User: The target is a bacterial DUF4143 domain-containing protein: MRNRSGFIVGIEVKASATVTTADFKGLHKLAAACKSRFSIGLVLYDHDKIIPFGDRLYAAPVSAIWH

The starting binder is a nanobody, numbered sequentially: QVQLQESGGGLVQAGGSLRLSCTTSGLTSGLIAVSWFRQAPGEEREFVGAIVKVIDRTDYADSVKGRFTISRDNAKNTFYLQMNSLKTEDTAVYYCAAIRLPGYTGFFEPDYWGQGTQVTVSS

In silico complex, binder last:
């Protein structure tokens, strides 16, 4: 059994209320480069919905940081 | 001033259970995730599990999956690690750690760490 030594979160902040697949291209490339080191990727945006965008990728409300 | 404080460690027999707490202060805004790590003497620190607060999702190391559960109590600014079916191999100092919202895009590891709490599992 292999032990994992780290927990890495990719984070992008977007000043918009909309998110598309294109907004995750940078996180996808970084995740591929990091391989098993990559834990989860987030685009924080100006809306109130959590939206999954594939495996380990989410759009999440920037306002959620206040809860 | 960001502070994390673990508590709830102790001595427990194999097969037993223990709940650790991580009380956070100065993290009322900007908290992205809280993670648990552990380190046994002479070994490197290893990831145990995490909760990504902004999407309320948990992730666990394979060695603890199914036995450990992370939860939170927002009213108390506290995160919990419920450890069931404990094994002697789980003996370690357990740390909670946090990621805050950064001012820029990138990859981030926890920047803020507690002092740790000892868990000892006897056979």
């Amino acid at each position: 059994m292999r032990n994992r030594s780290g927990f890495i979160v990719g984070i992008e902040v977007k000043a918009s209320a909309t998110v598309t697949t294109a907004d995750f291209k940078g996180l996808h490339k970084l995740a591929a480069a990091c391989k098993s080191r990559f834990s989860i990727g987030l685009v924080l945006y100006d809306h109130d919905k959590i939206i999954p965008f594939g495996d380990r990728l989410y759009a999440a409300p920037v306002s959620a940081i206040w809860h | 001033q960001v502070q994390l404080q673990e508590s709830g460690g102790g001595l427990v027999q194999a097969g037993g259970s223990l709940r650790l707490s991580c009380t956070t202060s100065g993290l009322t805004s900007g908290l992205i995730a809280v993670s648990w790590f552990r380190q046994a003497p002479g070994e490197e620190r290893e990831f145990v599990g995490a909760i990504v607060k902004v999407i309320d999702r948990t992730d666990y190391a394979d060695s603890v999956k199914g036995r450990f559960t992370i939860s939170r109590d927002n009213a108390k600014n506290t995160f919990y690690l419920q450890m069931n079916s404990l094994k002697t191999e789980d003996t370690a100092v357990y740390y909670c750690a946090a990621i805050r919202l950064p001012g820029y895009t990138g990859f981030f590891e926890p920047d803020y760490w507690g002092q740790g709490t000892q868990v000892t599992v006897s056979s």

All structures and binding effects here are model predictions, so experiments might show something different.

What does K to R at position 53 do? This CDR2 lysine touches target H67 and hydrogen-bonds to its backbone.

Advisor: Predicted affinity is essentially unchanged. Arginine bonds to the backbone of target A64 and H67, so either long, basic side chain seems to serve. The starting design remains the current lead.

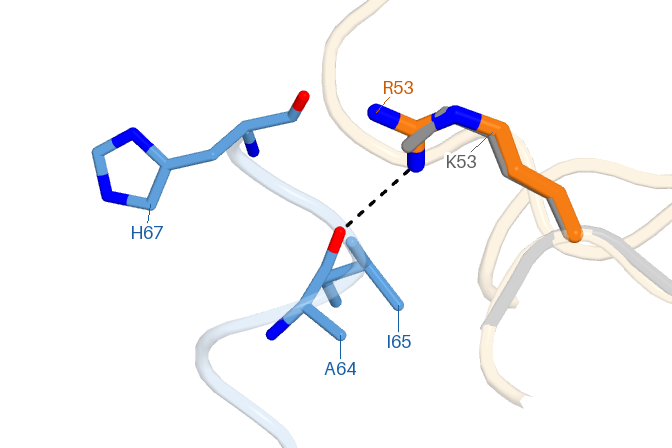
K to R at position 53 appears near target A64, I65 and H67, with the old side chain gray, the new orange and the target blue. The close-ups each come from a single predicted structure, whose polar contacts are dashed; the text follows the consensus of the predictions, so the two can differ.

User: What about that substitution plus F to P at position 107? In CDR3, F107 contacts target I8, G10, L30, C34 and F38.

Advisor: The pair gives a predicted gain and becomes the current lead. P107 touches only target L30, and R53 bonds to the target's A64 backbone. Since arginine alone changes little, proline probably contributes, perhaps by stiffening the loop.

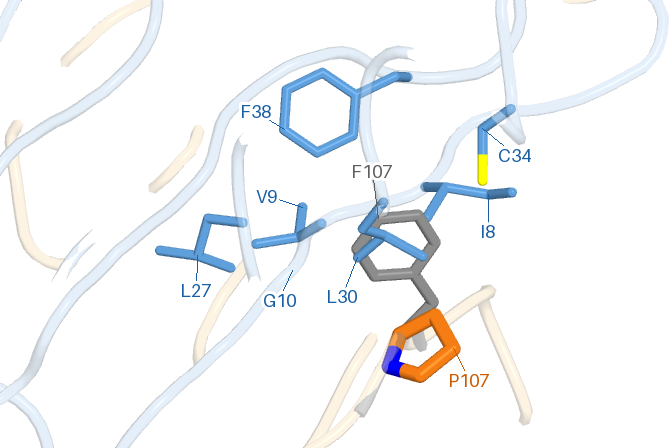
F to P at position 107 is shown with target I8, G10, L30, C34 and F38.

User: And A to P at position 33 with S to R at position 35? Both CDR1 residues rest against target F7.

Advisor: The predicted loss is large, and no reliable pose emerges. Proline may distort the strand, or arginine may crowd F7; their effects cannot be separated.

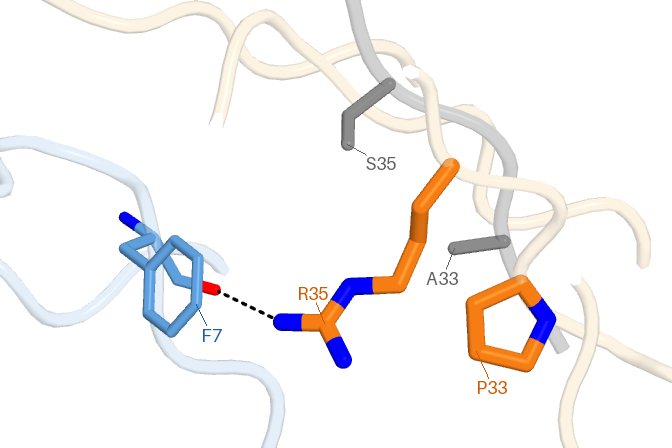
The substitutions at positions 33 and 35 appear beside target F7.

User: How does F to Y at position 108 fare? F108 pairs backbones with target V9 and touches I11.

Advisor: This design is predicted to bind more tightly and becomes the current lead. Tyrosine keeps the same contacts, so the reason is unclear, though binder L101 now meets target W66, and binder P102 meets I11 and I65.

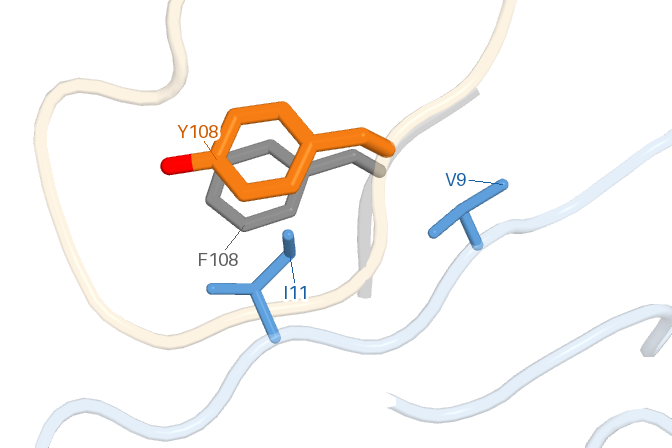
F to Y at position 108 is drawn with target V9 and I11.

User: What about I to P at position 99, where CDR3 lies against target F7 and V9?

Advisor: Predicted affinity decreases sharply, with no dependable pose. Proline probably removes hydrophobic packing and disrupts the backbone at the loop's base.

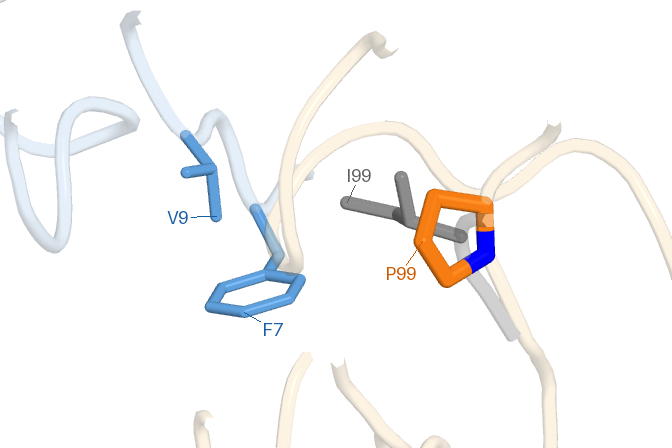
I to P at position 99 is overlaid on the earlier pose beside target F7 and V9.

User: Consider S to D at position 29 with E to D at position 109. S29 grazes target I65 and W66, while E109 touches I8.

Advisor: Predicted binding holds steady, so neither is kept. D29 rests on target W66, while the shorter D109 only brushes F7 and I8. The changes may be minor or may cancel.

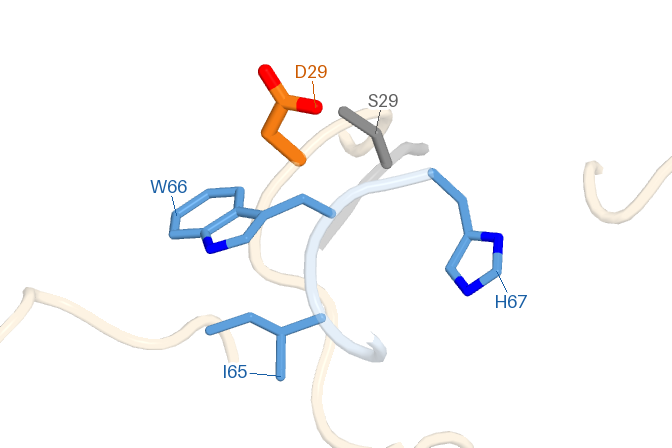
S to D at position 29 appears near target I65, W66 and H67.

User: And L to I at position 101, a CDR3 residue touching target W66?

Advisor: There is no appreciable predicted change. Isoleucine contacts target I65 and W66, but binder P102 loses I65, suggesting an even trade between similarly sized hydrophobic residues.

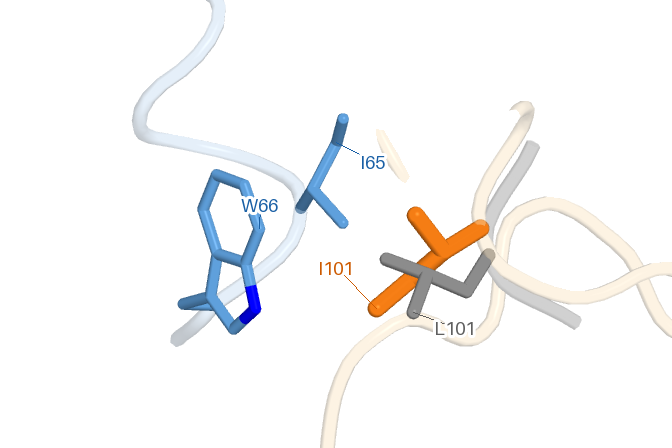
L to I at position 101 is shown with target I65 and W66.

User: What does Y to M at position 108 do? Y108 bonds to the target's V9 backbone and touches I11.

Advisor: Predicted affinity stays about level. Methionine preserves both interactions, so a ring appears unnecessary here. The current lead keeps tyrosine.

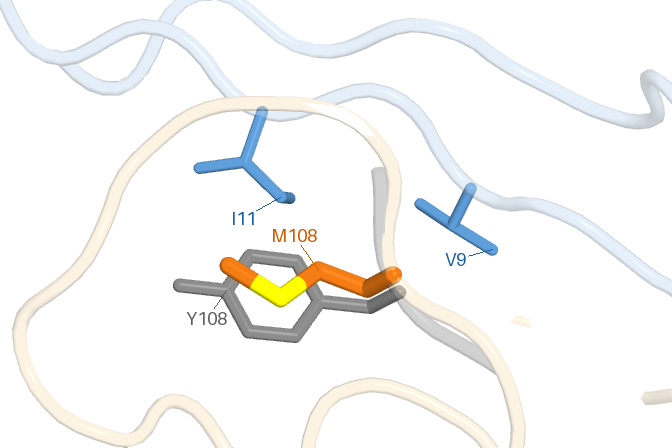
Y to M at position 108 is drawn beside target V9 and I11.

User: What about R to N at position 53? R53 currently bonds to the backbone of target A64 and H67.

Advisor: That brings a predicted loss. Asparagine makes no lasting target contact, probably because it is too short to reach that backbone.

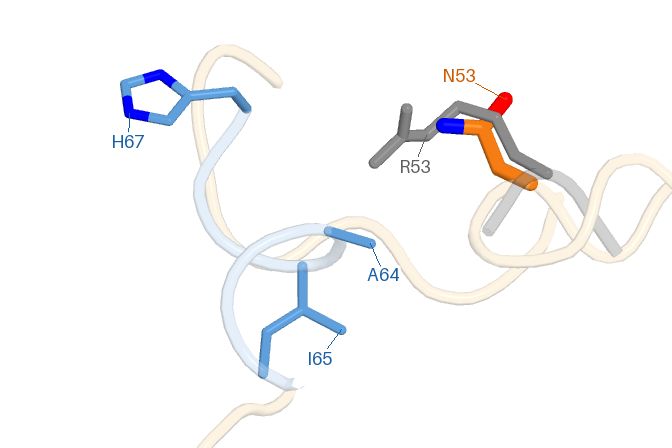
R to N at position 53 appears with target A64, I65 and H67.

User: And L to Y at position 101 with P to M at position 110? These CDR3 residues touch target W66 and F7, respectively.

Advisor: The design is predicted to bind more weakly. Y101 reaches target I11, L44, I65 and W66, and M110 retains F7, but binder A33, S35 and F37 all lose F7. That disturbance may outweigh the added packing, though either substitution could be responsible.

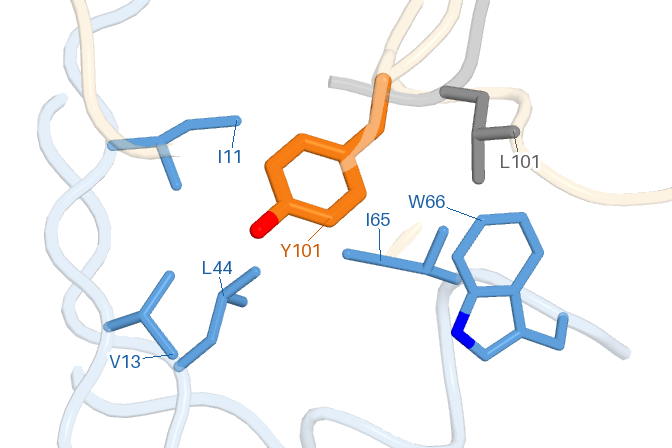
L to Y at position 101 is shown among target I11, V13, L44, I65 and W66.

User: Consider D to L at position 59 with E to L at position 109. CDR2's D59 forms a salt bridge with target R4 and a hydrogen bond with S39; E109 touches I8.

Advisor: Predicted affinity decreases. L109 still contacts target I8, but L59 merely skims F7 and S39. Losing the polar bonds is a plausible cause, although that substitution is not isolated.

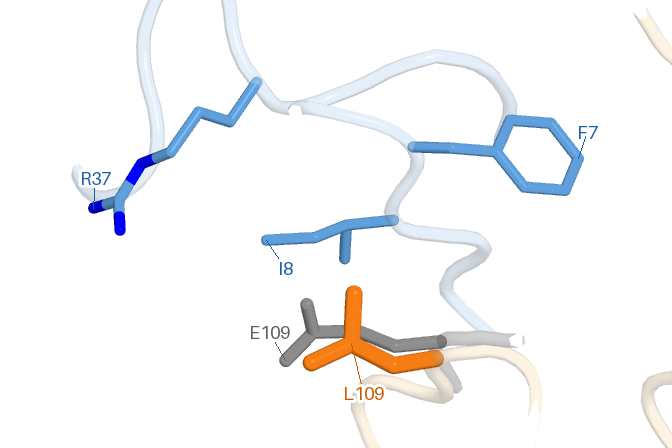
E to L at position 109 appears near target F7, I8 and R37.

User: How does Y to D at position 108 fare, given tyrosine's contacts with target V9 and I11?

Advisor: Predicted binding is comparable, and tyrosine stays. Aspartate loses both interactions and only grazes target F7 and I8. The contacts do not explain this tolerance.

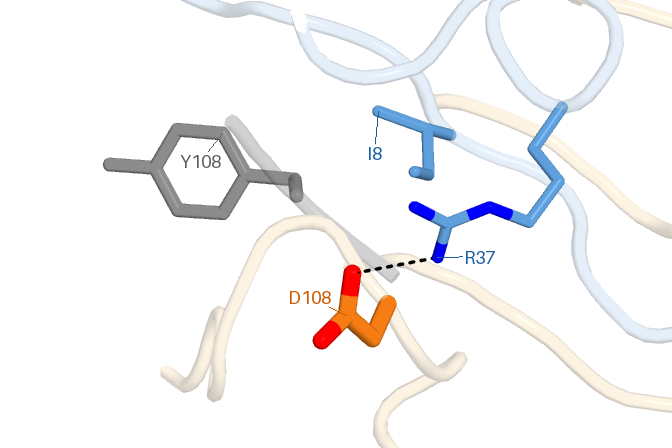
Y to D at position 108 is shown near target I8 and R37, with the old binder overlaid on the new pose.

User: What about L to F at position 101, where leucine touches target W66?

Advisor: A predicted gain makes this the current lead. Phenylalanine contacts target I11, V13, L44 and I65, and likely fills this hydrophobic patch better than leucine or isoleucine. The earlier tyrosine design differs by both a hydroxyl and its substitution at position 110.

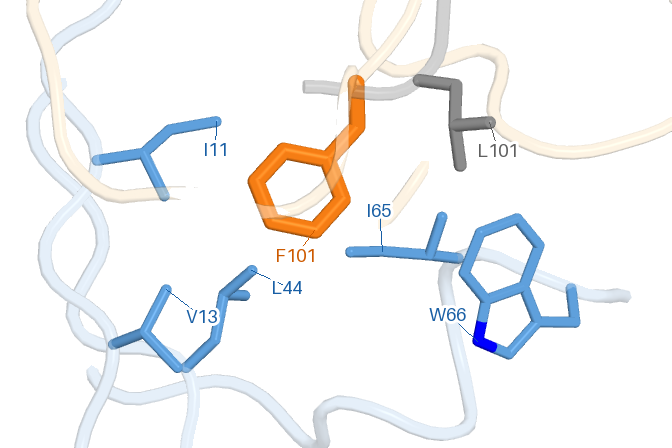
L to F at position 101 is drawn with target I11, V13, L44, I65 and W66.

User: And L to I at position 31 with F to L at position 101? CDR1's L31 brushes target I65, while F101 covers I11, V13, L44 and I65.

Advisor: Weaker binding is predicted. I31 has no stable contact, L101 retains only target I65, and binder G30 loses its backbone bond to I65. Giving up the ring probably contributes, consistent with the previous design.

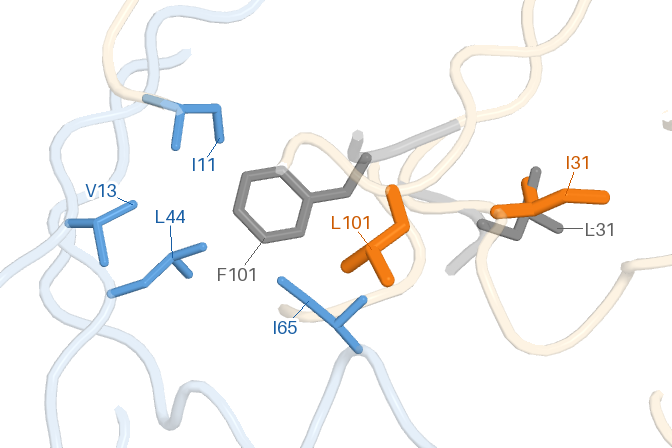
The substitutions at positions 31 and 101 appear with target I11, V13, L44 and I65.

User: What does R to H at position 53 do? R53 now bonds to the backbone of target A64, I65 and H67.

Advisor: The result is a predicted loss. Histidine scarcely reaches target H67. Like asparagine, it seems to lack the length and positive charge that suit this backbone.

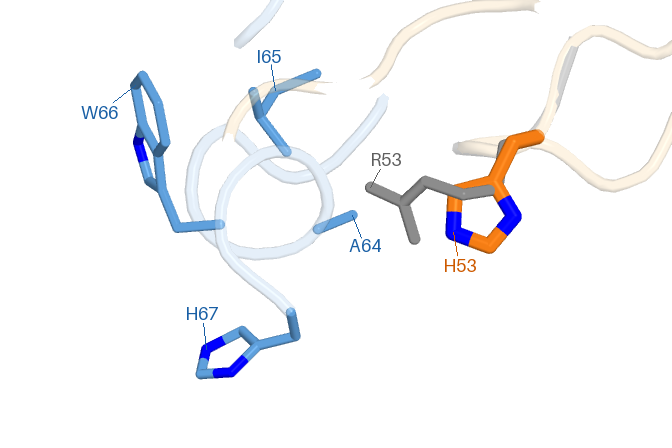
R to H at position 53 is shown beside target A64, I65, W66 and H67.

User: And V to I at position 52, where CDR2 meets target I40?

Advisor: Predicted affinity barely moves, so valine stays. Isoleucine keeps target I40 and adds F7, suggesting room for extra bulk but little reward.

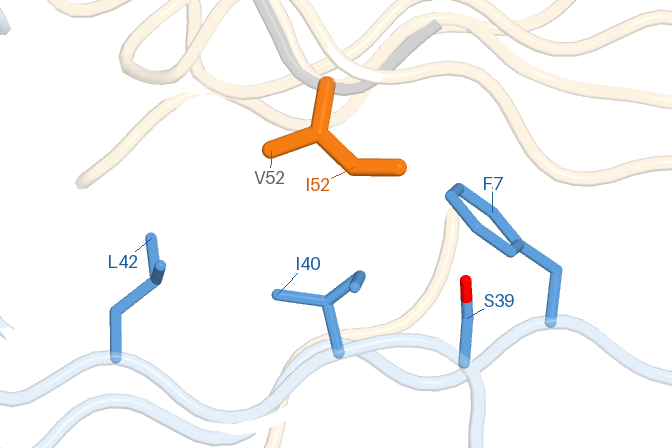
V to I at position 52 appears among target F7, S39, I40 and L42.

User: Consider D to N at position 59 with T to D at position 105. D59 bonds to target R4 and S39; CDR3's T105 touches E12 and bonds to the V13 backbone.

Advisor: Together they are predicted to bind more weakly. N59 keeps the bond to target S39 but loses the R4 salt bridge. D105 retains threonine's contacts but puts negative charge beside target E12. Either electrostatic change could hurt.

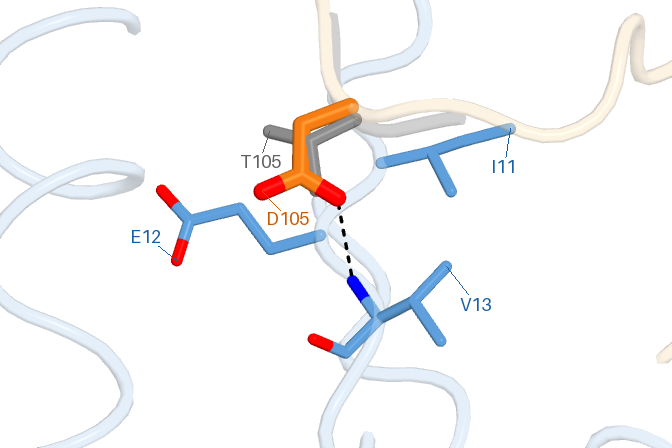
T to D at position 105 is drawn with target I11, E12 and V13.

User: What about T to S at position 105, against the same target E12 and V13?

Advisor: The prediction is much the same, and threonine stays. Serine maintains both interactions, so the methyl group seems dispensable.

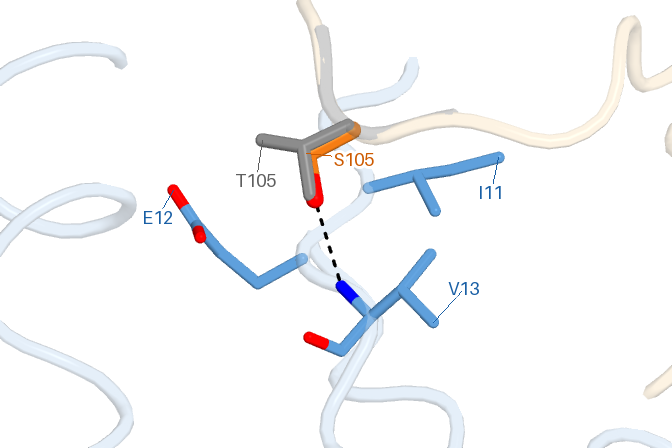
T to S at position 105 appears beside target I11, E12 and V13.

User: And L to Y at position 31 with I to L at position 99? L31 skims target I65, while I99 contacts F7 and V9.

Advisor: Predicted affinity decreases greatly. Y31 still only grazes target I65, and L99 keeps V9 but loses F7. Backbone bonds from binder G30 to target I65 and binder R53 to target A64 also disappear. Isoleucine's shape may matter, though tyrosine could share responsibility.

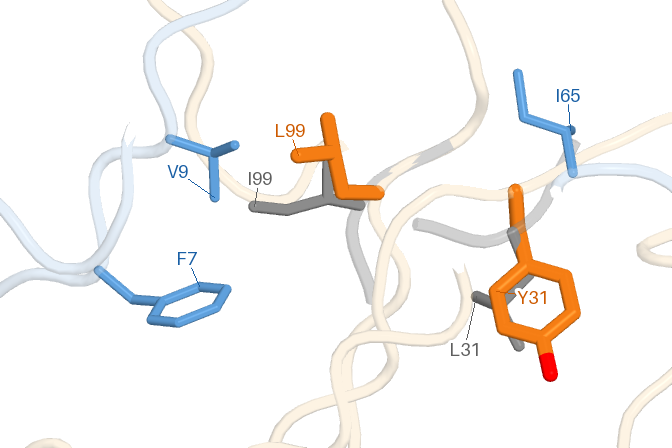
The substitutions at positions 31 and 99 are shown with target F7, V9 and I65.

User: Which design is best overall?

Advisor: The one carrying R53, F101, P107 and Y108, with a large predicted gain over the start and a confidently modelled interface: QVQLQESGGGLVQAGGSLRLSCTTSGLTSGLIAVSWFRQAPGEEREFVGAIVRVIDRTDYADSVKGRFTISRDNAKNTFYLQMNSLKTEDTAVYYCAAIRFPGYTGPYEPDYWGQGTQVTVSS

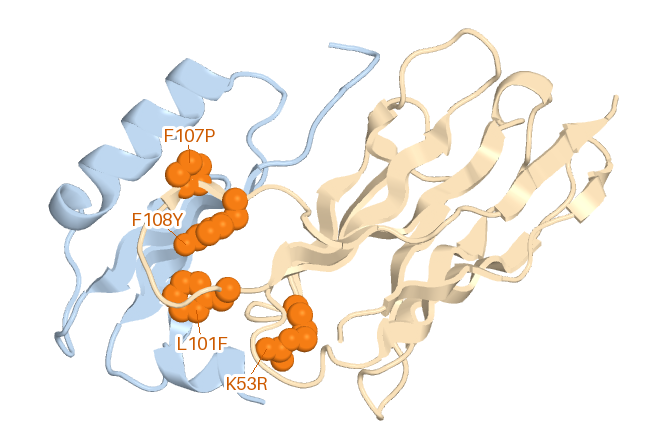
The final complex shows the target in pale blue and the binder in pale orange, with substituted side chains as orange spheres.

User: What does this target want from a binder?

Advisor: The predictions favor hydrophobic coverage framed by backbone hydrogen bonds. Binder F101 covers target I11, V13, L44 and I65, while binder A33, S35, I99 and P110 surround target F7. Binder G106 and Y108 pair with the target's I11 and V9 backbone, with proline favored between them, though position 108 tolerates varied side chains.

They also favor a long, basic residue at binder position 53, aspartate at 59 facing target R4, and a small, neutral hydroxyl side chain at 105. They argue against shorter residues at 53 and proline at 99. On the less certain evidence of paired substitutions, they also discourage disturbing the packing around target F7, removing the charge at binder position 59, or placing an acid beside target E12.